Side-chain replacements in a minibinder for a C-type lectin domain

The starting design is a 64-residue minibinder modelled with two helices against a C-type lectin domain-containing protein from the fish group Percomorphaceae.

Target sequence, possibly one domain of the protein: MVKCHFDKVLILKKKTNNKNEKTKKQEICSHYAQQGWLYFNGSFYYISSITKSWQDSRDDCLQRGAVLAIISNTEEQEFIRLQQKVMWIGLTDRETEGVWKWVDETPMTASFWYSGEPNNFNGRNEDCVVINHNYDYENNWNDAACENLNFWLCEKDM

Starting design: MSIEEQKVRAQNNIDKLSELIEEIADVVESGDVSEDAREELFSLAERLIKARTMFELRLMRLSQ

Modelled complex:
Amino acid sequence: MVKCHFDKVLILKKKTNNKNEKTKKQEICSHYAQQGWLYFNGSFYYISSITKSWQDSRDDCLQRGAVLAIISNTEEQEFIRLQQKVMWIGLTDRETEGVWKWVDETPMTASFWYSGEPNNFNGRNEDCVVINHNYDYENNWNDAACENLNFWLCEKDM
Amino acid sequence: MSIEEQKVRAQNNIDKLSELIEEIADVVESGDVSEDAREELFSLAERLIKARTMFELRLMRLSQ
């Protein structure tokens, strides 16, 4: 689970210089493991131990050289769900209500909304997204007011 | 089968898939392979990586 895979085939596909690539990746993997990051499928994930607003959480991830997590497939969603925590992820419709975008500005293509979400509860703008493990379902995204304090999840590609 | 036995089986599958992925890389790197065969081998390796990810997730669930 936390073990980094060093798949040479991916290095060869990218046509990158692979001199000492295994040693370099082992050092990177050891660095993030010492800092308490989890590894999954080519990315590192940091789960906060404290709570912040969505914006402050986004800023914290940027300060760590990462971004609020971007979920692009079912495997990533399942990995994150298994962490069993309510966490901010990098999805918002603050720019245009009803148009959800990841913090890297790509549009949402995969989604895992809890049934009946997203909603704007009683006219409130709930423009930011949490994963809420309390729903105990694969589809566990909930929109929430961005000012709420939640734990957050950072992601950094290896 | 016990939870611990299921964990061992999942780990064995992860290890076997990693071996296959490495063998594909060896063929591509050292191989006298056409560009078409190279692309097919990359596609196969990516599917094997996806399968390995499924067993990694299974191992994680068993460890809950």

The binder's first helix presents acidic side chains to target Lys8. Its second helix runs from target Val9, Leu12 and Lys13, past His5 and Phe40, to a target helix bearing Glu75, Glu78, Phe79 and Leu82. Every structure here is a computed model, and every binding outcome is a prediction drawn from such models, not a measurement. Each candidate carries replacements in the binder and is compared with the baseline, the best design so far, which changes only when a candidate beats it.

1. Binder Ala25, in the first helix, rests against target Lys8 and Val9. What does p.Ala25Glu do? Result: The candidate is expected to be a weaker binder and is set aside. Glu25 hydrogen-bonds to the backbone of both residues but brings negative charge near target Asp7, and binder Glu22 and Asp26 lose their salt bridges to Lys8. Repulsion and added bulk probably outweigh the new bonds.

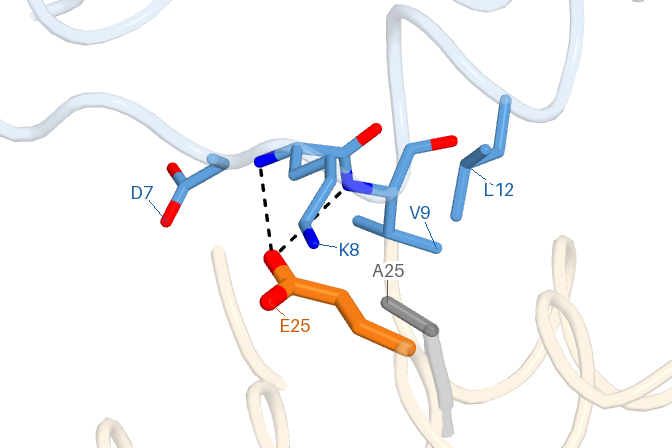
The p.Ala25Glu site with target Asp7, Lys8, Val9 and Leu12, showing the old side chain in gray, the new one in orange and target residues in blue. The close-ups each come from a single predicted structure, whose polar contacts are dashed; some don't hold up in repeat predictions, and the text doesn't count them.

2. In the second helix, binder Lys50 forms a salt bridge with target Glu75, while Arg61 pairs with Glu78 and touches Leu82. How do p.Lys50Glu and p.Arg61His fare together? Result: Predicted binding is about the same, so the baseline stays. Glu50 has no lasting target contact, and His61 keeps only Leu82. Neither salt bridge seems essential, perhaps because water competes for exposed charges.

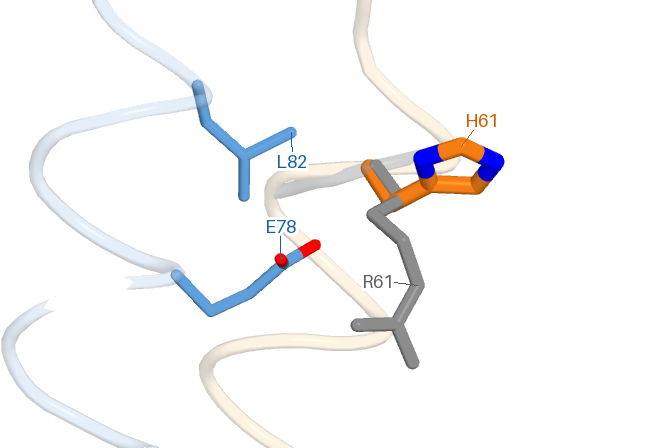
The p.Arg61His site with target Glu78 and Leu82.

3. Binder Ser18, in the first helix, grazes target His5, and Ala45, in the second, sits against Val9. What follows from p.Ser18His with p.Ala45Arg? Result: The candidate is far inferior by the score and is dropped. It yields no reliable bound arrangement from which to read contacts. A long, charged arginine may fit poorly against Val9, but the two replacements cannot be judged separately.

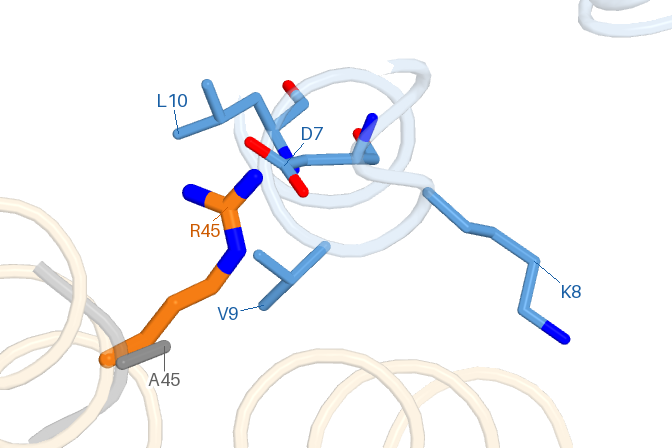
The p.Ala45Arg variant laid onto the earlier design's pose, with target Asp7, Lys8, Val9 and Leu10.

4. Binder Thr53, midway along the second helix, touches target Phe40 and Glu75 and hydrogen-bonds to Asn41. What is the effect of p.Thr53Tyr? Result: The score is essentially level, and threonine stays. Tyr53 lies against Phe40 and Asn41, without the hydrogen bond or the Glu75 contact. The site apparently accommodates a ring but gains nothing overall from it.

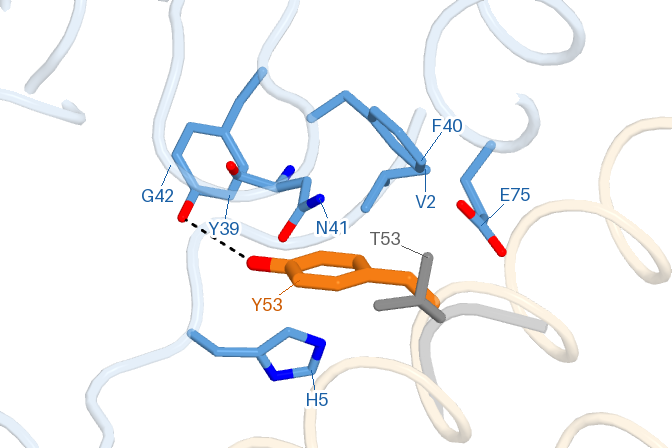
The p.Thr53Tyr site with target residues including His5, Phe40, Asn41 and Glu75.

5. What happens when p.Lys50Phe puts an aromatic ring in place of the binder lysine paired with target Glu75? Result: The candidate is expected to bind about as well as the baseline and is not adopted. Phe50 leans on Glu75, and binder Gln64 adds packing against target Gln84. As in candidate 2, the positive charge at position 50 looks dispensable.

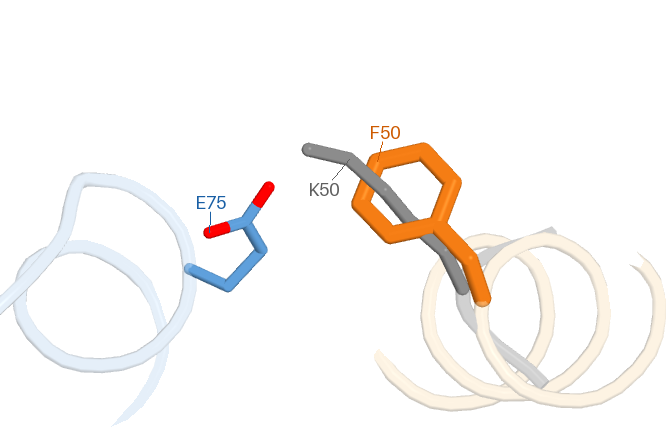
The p.Lys50Phe site with target Glu75.

6. Binder Met60, late in the second helix, nestles against target Phe79 and Leu82. How does p.Met60Pro compare? Result: A much weaker binder is expected, and methionine is retained. The complex cannot be modelled with confidence. Proline lacks the backbone NH needed for helical hydrogen bonding and has little reach, so it probably distorts the helix and leaves this hydrophobic patch uncovered.

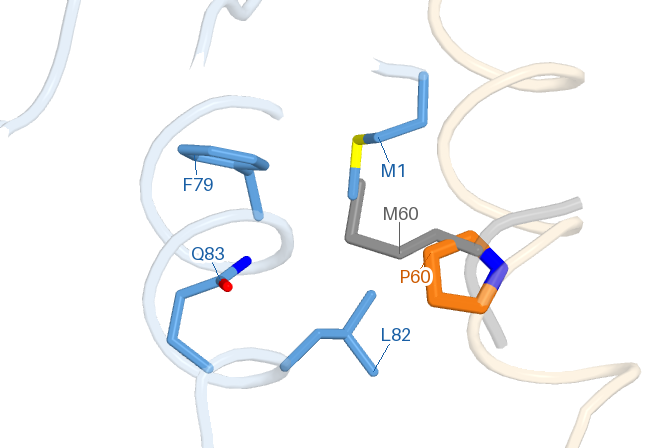
The p.Met60Pro variant laid onto the earlier design's pose, with target Met1, Phe79, Leu82 and Gln83.

7. Binder Phe42, in the second helix, covers target Val9, Leu12 and Lys13. What does p.Phe42Ile change? Result: By the score, very little, and the baseline stands. Ile42 keeps Val9 and Lys13, while binder Arg38 gains a hydrogen bond to the Leu12 backbone but approaches the like-charged Lys15. Some contacts with target His5 and Asp7 lapse. Gains and losses may cancel, and the ring seems unnecessary.

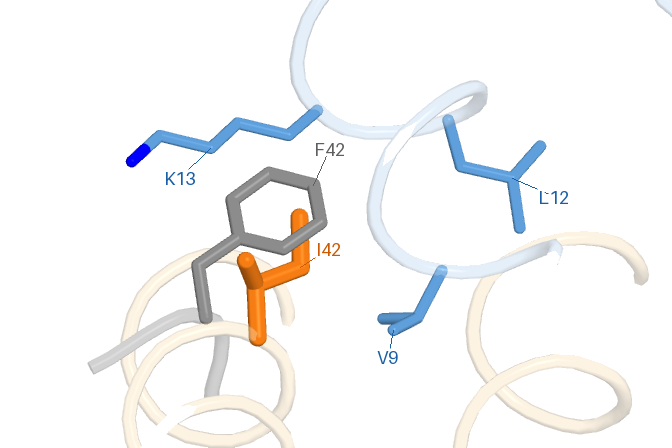
The p.Phe42Ile site with target Val9, Leu12 and Lys13.

8. Binder Glu22 is one of three first-helix acids paired with target Lys8. What comes of reversing its charge with p.Glu22Lys? Result: Expected binding is roughly unchanged, and the replacement is not kept. Lys22 makes no persistent target contact, and binder Asp26 also loses its bridge to Lys8. The bridge from Glu29 survives, suggesting that the acidic cluster has some redundancy.

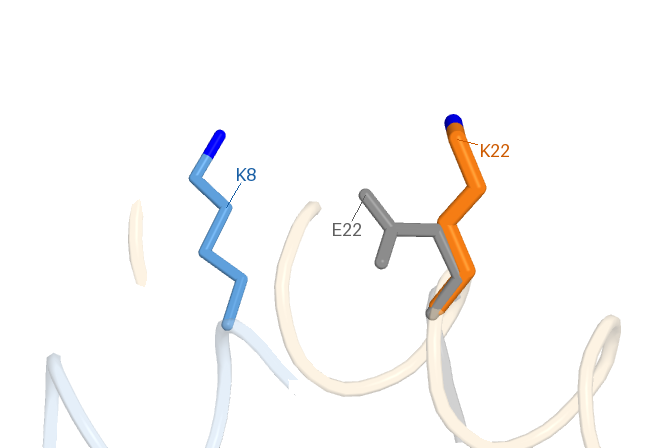
The p.Glu22Lys site with target Lys8.

9. Binder Glu22 pairs with target Lys8, and Met60 contacts Phe79 and Leu82. How does p.Glu22Asp combined with p.Met60Phe perform? Result: This candidate is inferior by the score and goes no further. Asp22 loses the bridge and sits near the like-charged target Asp7. Phe60 adds contacts with Val2 and Gln83, but binder Gln64 loses its hydrogen bond to target Gln84. Repulsion or ring bulk could be responsible, and neither replacement is tested alone.

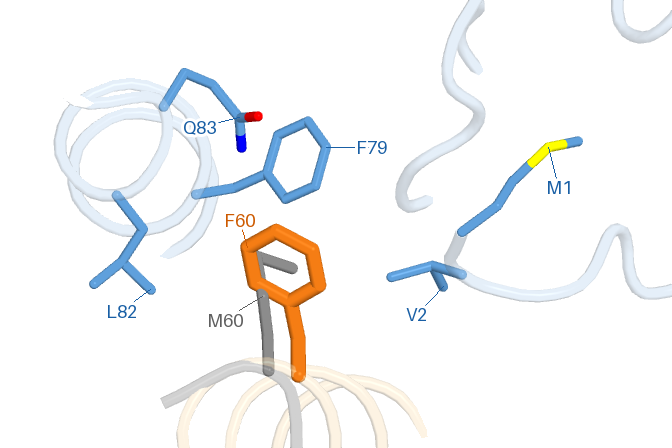
The p.Met60Phe site with target Met1, Val2, Phe79, Leu82 and Gln83.

10. What if p.Met60Leu alone alters the binder side chain facing target Phe79 and Leu82? Result: The two designs are comparable by the score, so Met60 remains. Leu60 holds both contacts and reaches target Val2, while binder Glu56 stops packing against His5. Leucine is hydrophobic and favors helices, which probably lets it do methionine's job.

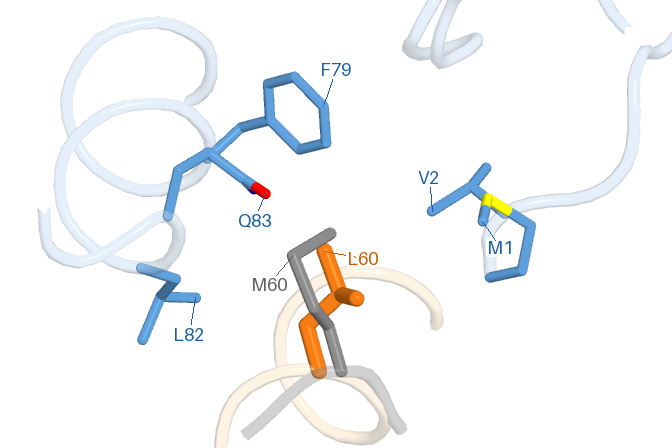
The p.Met60Leu site with target Met1, Val2, Phe79, Leu82 and Gln83.

11. Binder Glu29, late in the first helix, forms a salt bridge with target Lys8 and touches Leu12. What does shortening it with p.Glu29Asp do? Result: Predicted binding holds about steady, and the baseline is unchanged. Asp29 preserves these contacts, although binder Glu22 loses its bridge to Lys8. Either acid seems long enough here.

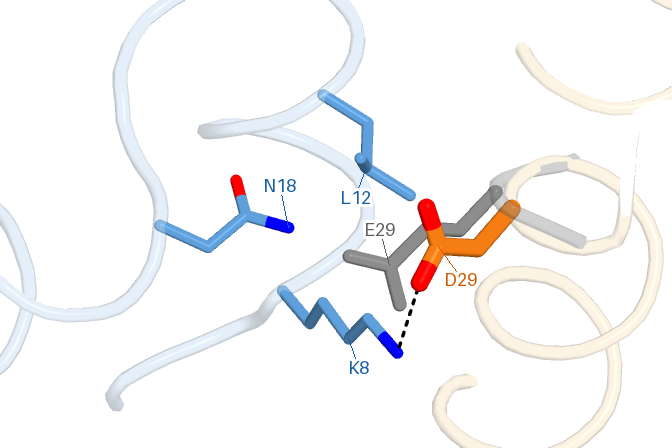
The p.Glu29Asp site with target Lys8, Leu12 and Asn18.

12. Binder Ala25 sets its methyl group against target Lys8 and Val9. How does the longer, uncharged side chain of p.Ala25Met fare? Result: The candidate is expected to be a far weaker binder and is discarded. No dependable pose emerges. Since both glutamate and methionine do worse than alanine, limited space is the likeliest shared cause.

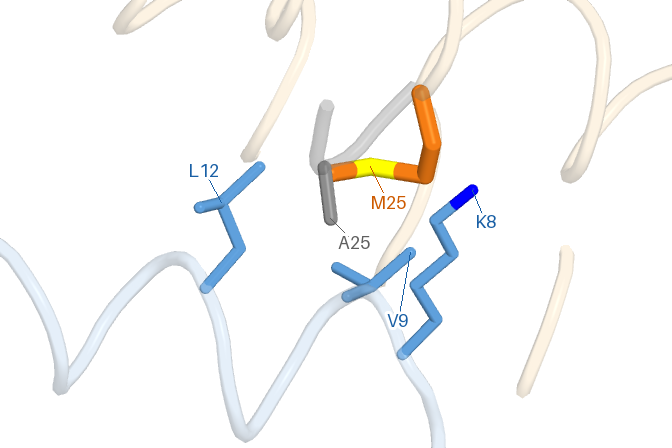
The p.Ala25Met site with target Lys8, Val9 and Leu12.

13. Binder Thr53 contacts target Phe40 and Glu75 and hydrogen-bonds to Asn41. What is the outcome of p.Thr53Ala? Result: A stronger binder is expected, and this candidate becomes the baseline. Ala53 fits against Phe40 and Asn41 without the hydrogen bond, and binder Lys50 now packs against Glu75. Tyrosine touches the same two residues with no benefit, so the contacts alone do not explain the gain. Alanine's strong preference for helices may contribute.

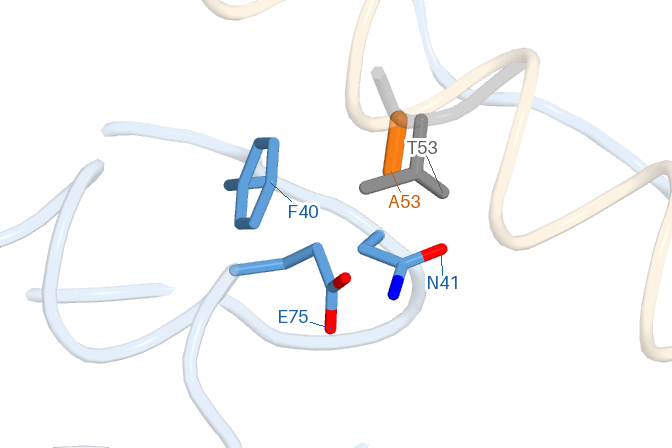
The p.Thr53Ala site with target Phe40, Asn41 and Glu75.

14. Next to Ala53, binder Met54 only brushes target Glu75. What does p.Met54Arg bring? Result: The candidate is superior by the score and is carried forward. Arg54 lies along Glu75 and forms a salt bridge with it, while binder Lys50 gives up its own. Binder Glu56 and Met60 also reach target Val2. A long, positive side chain probably suits this acidic neighbor better than a nonpolar one.

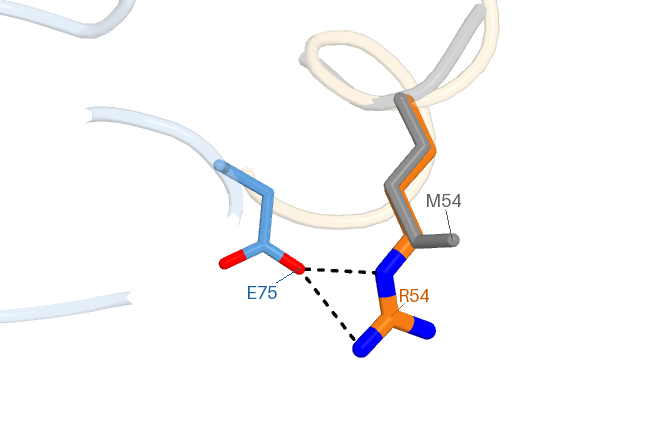
The p.Met54Arg site with target Glu75.

15. Binder Phe42 touches target Val9, Leu12 and Lys13, whereas Arg58, farther along the second helix, has no regular target partner. How do p.Phe42Ile and p.Arg58Glu fare together? Result: The candidate is expected to be a stronger binder, and both replacements join the baseline. Ile42 touches only Lys13, and Glu58 stays clear of the target. Binder Glu35 gains a salt bridge to target Lys15, which Arg38 also touches despite their like charges. Glu58 might steady the helix by pairing with binder Arg54 or Arg61. However, p.Phe42Ile alone is neutral on an earlier baseline and p.Arg58Glu is never tested alone, so the credit remains unassigned.

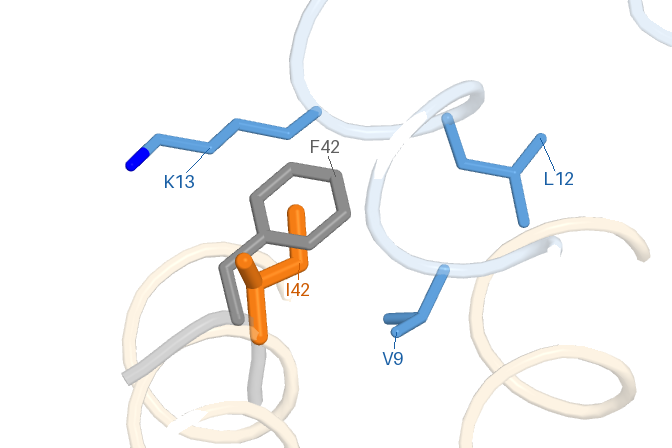
The p.Phe42Ile site with target Val9, Leu12 and Lys13.

16. Binder Asp32, in the loop between the helices, makes no sustained target contact. What does removing its charge with p.Asp32Asn do? Result: The score is much the same, and aspartate stays. Asn32 also remains off the target, which probably explains why the charge matters little.

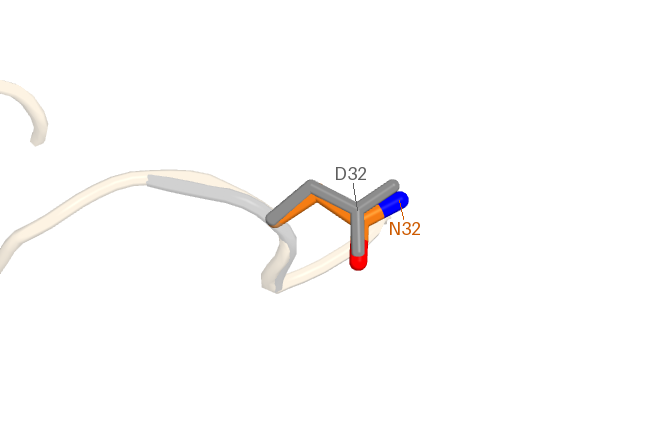
The p.Asp32Asn site, with no target residue close enough to be drawn.

The best design overall is candidate 15, carrying p.Phe42Ile, p.Thr53Ala, p.Met54Arg and p.Arg58Glu. It is expected to be a far stronger binder than the starting design, and its interface is modelled with confidence.

Final design: MSIEEQKVRAQNNIDKLSELIEEIADVVESGDVSEDAREELISLAERLIKARARFELELMRLSQ

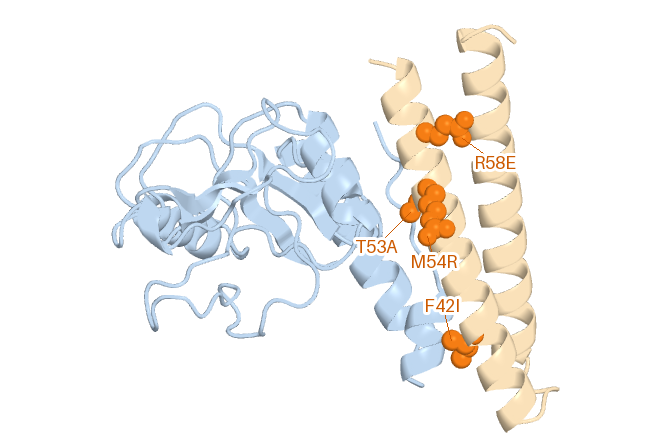
The whole final complex, with the target in pale blue, the binder in pale orange and side chains that differ from the start as orange spheres.

For this target, the predictions favor an interface carried mainly by nonpolar side chains on the binder's second helix. Ile49 meets target Asp7 and Leu10, and Leu57 meets Phe40 and Phe79, though neither is varied here. Position 60 suits methionine or leucine against Phe79 and Leu82, and position 42 accepts isoleucine or phenylalanine beside Lys13. Alanine is preferred at 25, against target Lys8 and Val9, and at 53, against Phe40 and Asn41. It is also the cautious choice at 45.

Around these contacts, the models favor arginine at binder position 54, facing target Glu75, with Glu58 retained alongside Ile42. Binder acids face target Lys8, Lys13 and Lys15, and binder Arg52 holds His5 and Asp7. The charges at binder positions 22, 50 and 61 appear negotiable. The predictions argue against long side chains at 25, proline at 60, and the combinations of His18 with Arg45 and Asp22 with Phe60. More tentatively, they discourage placing an acid close to target Asp7.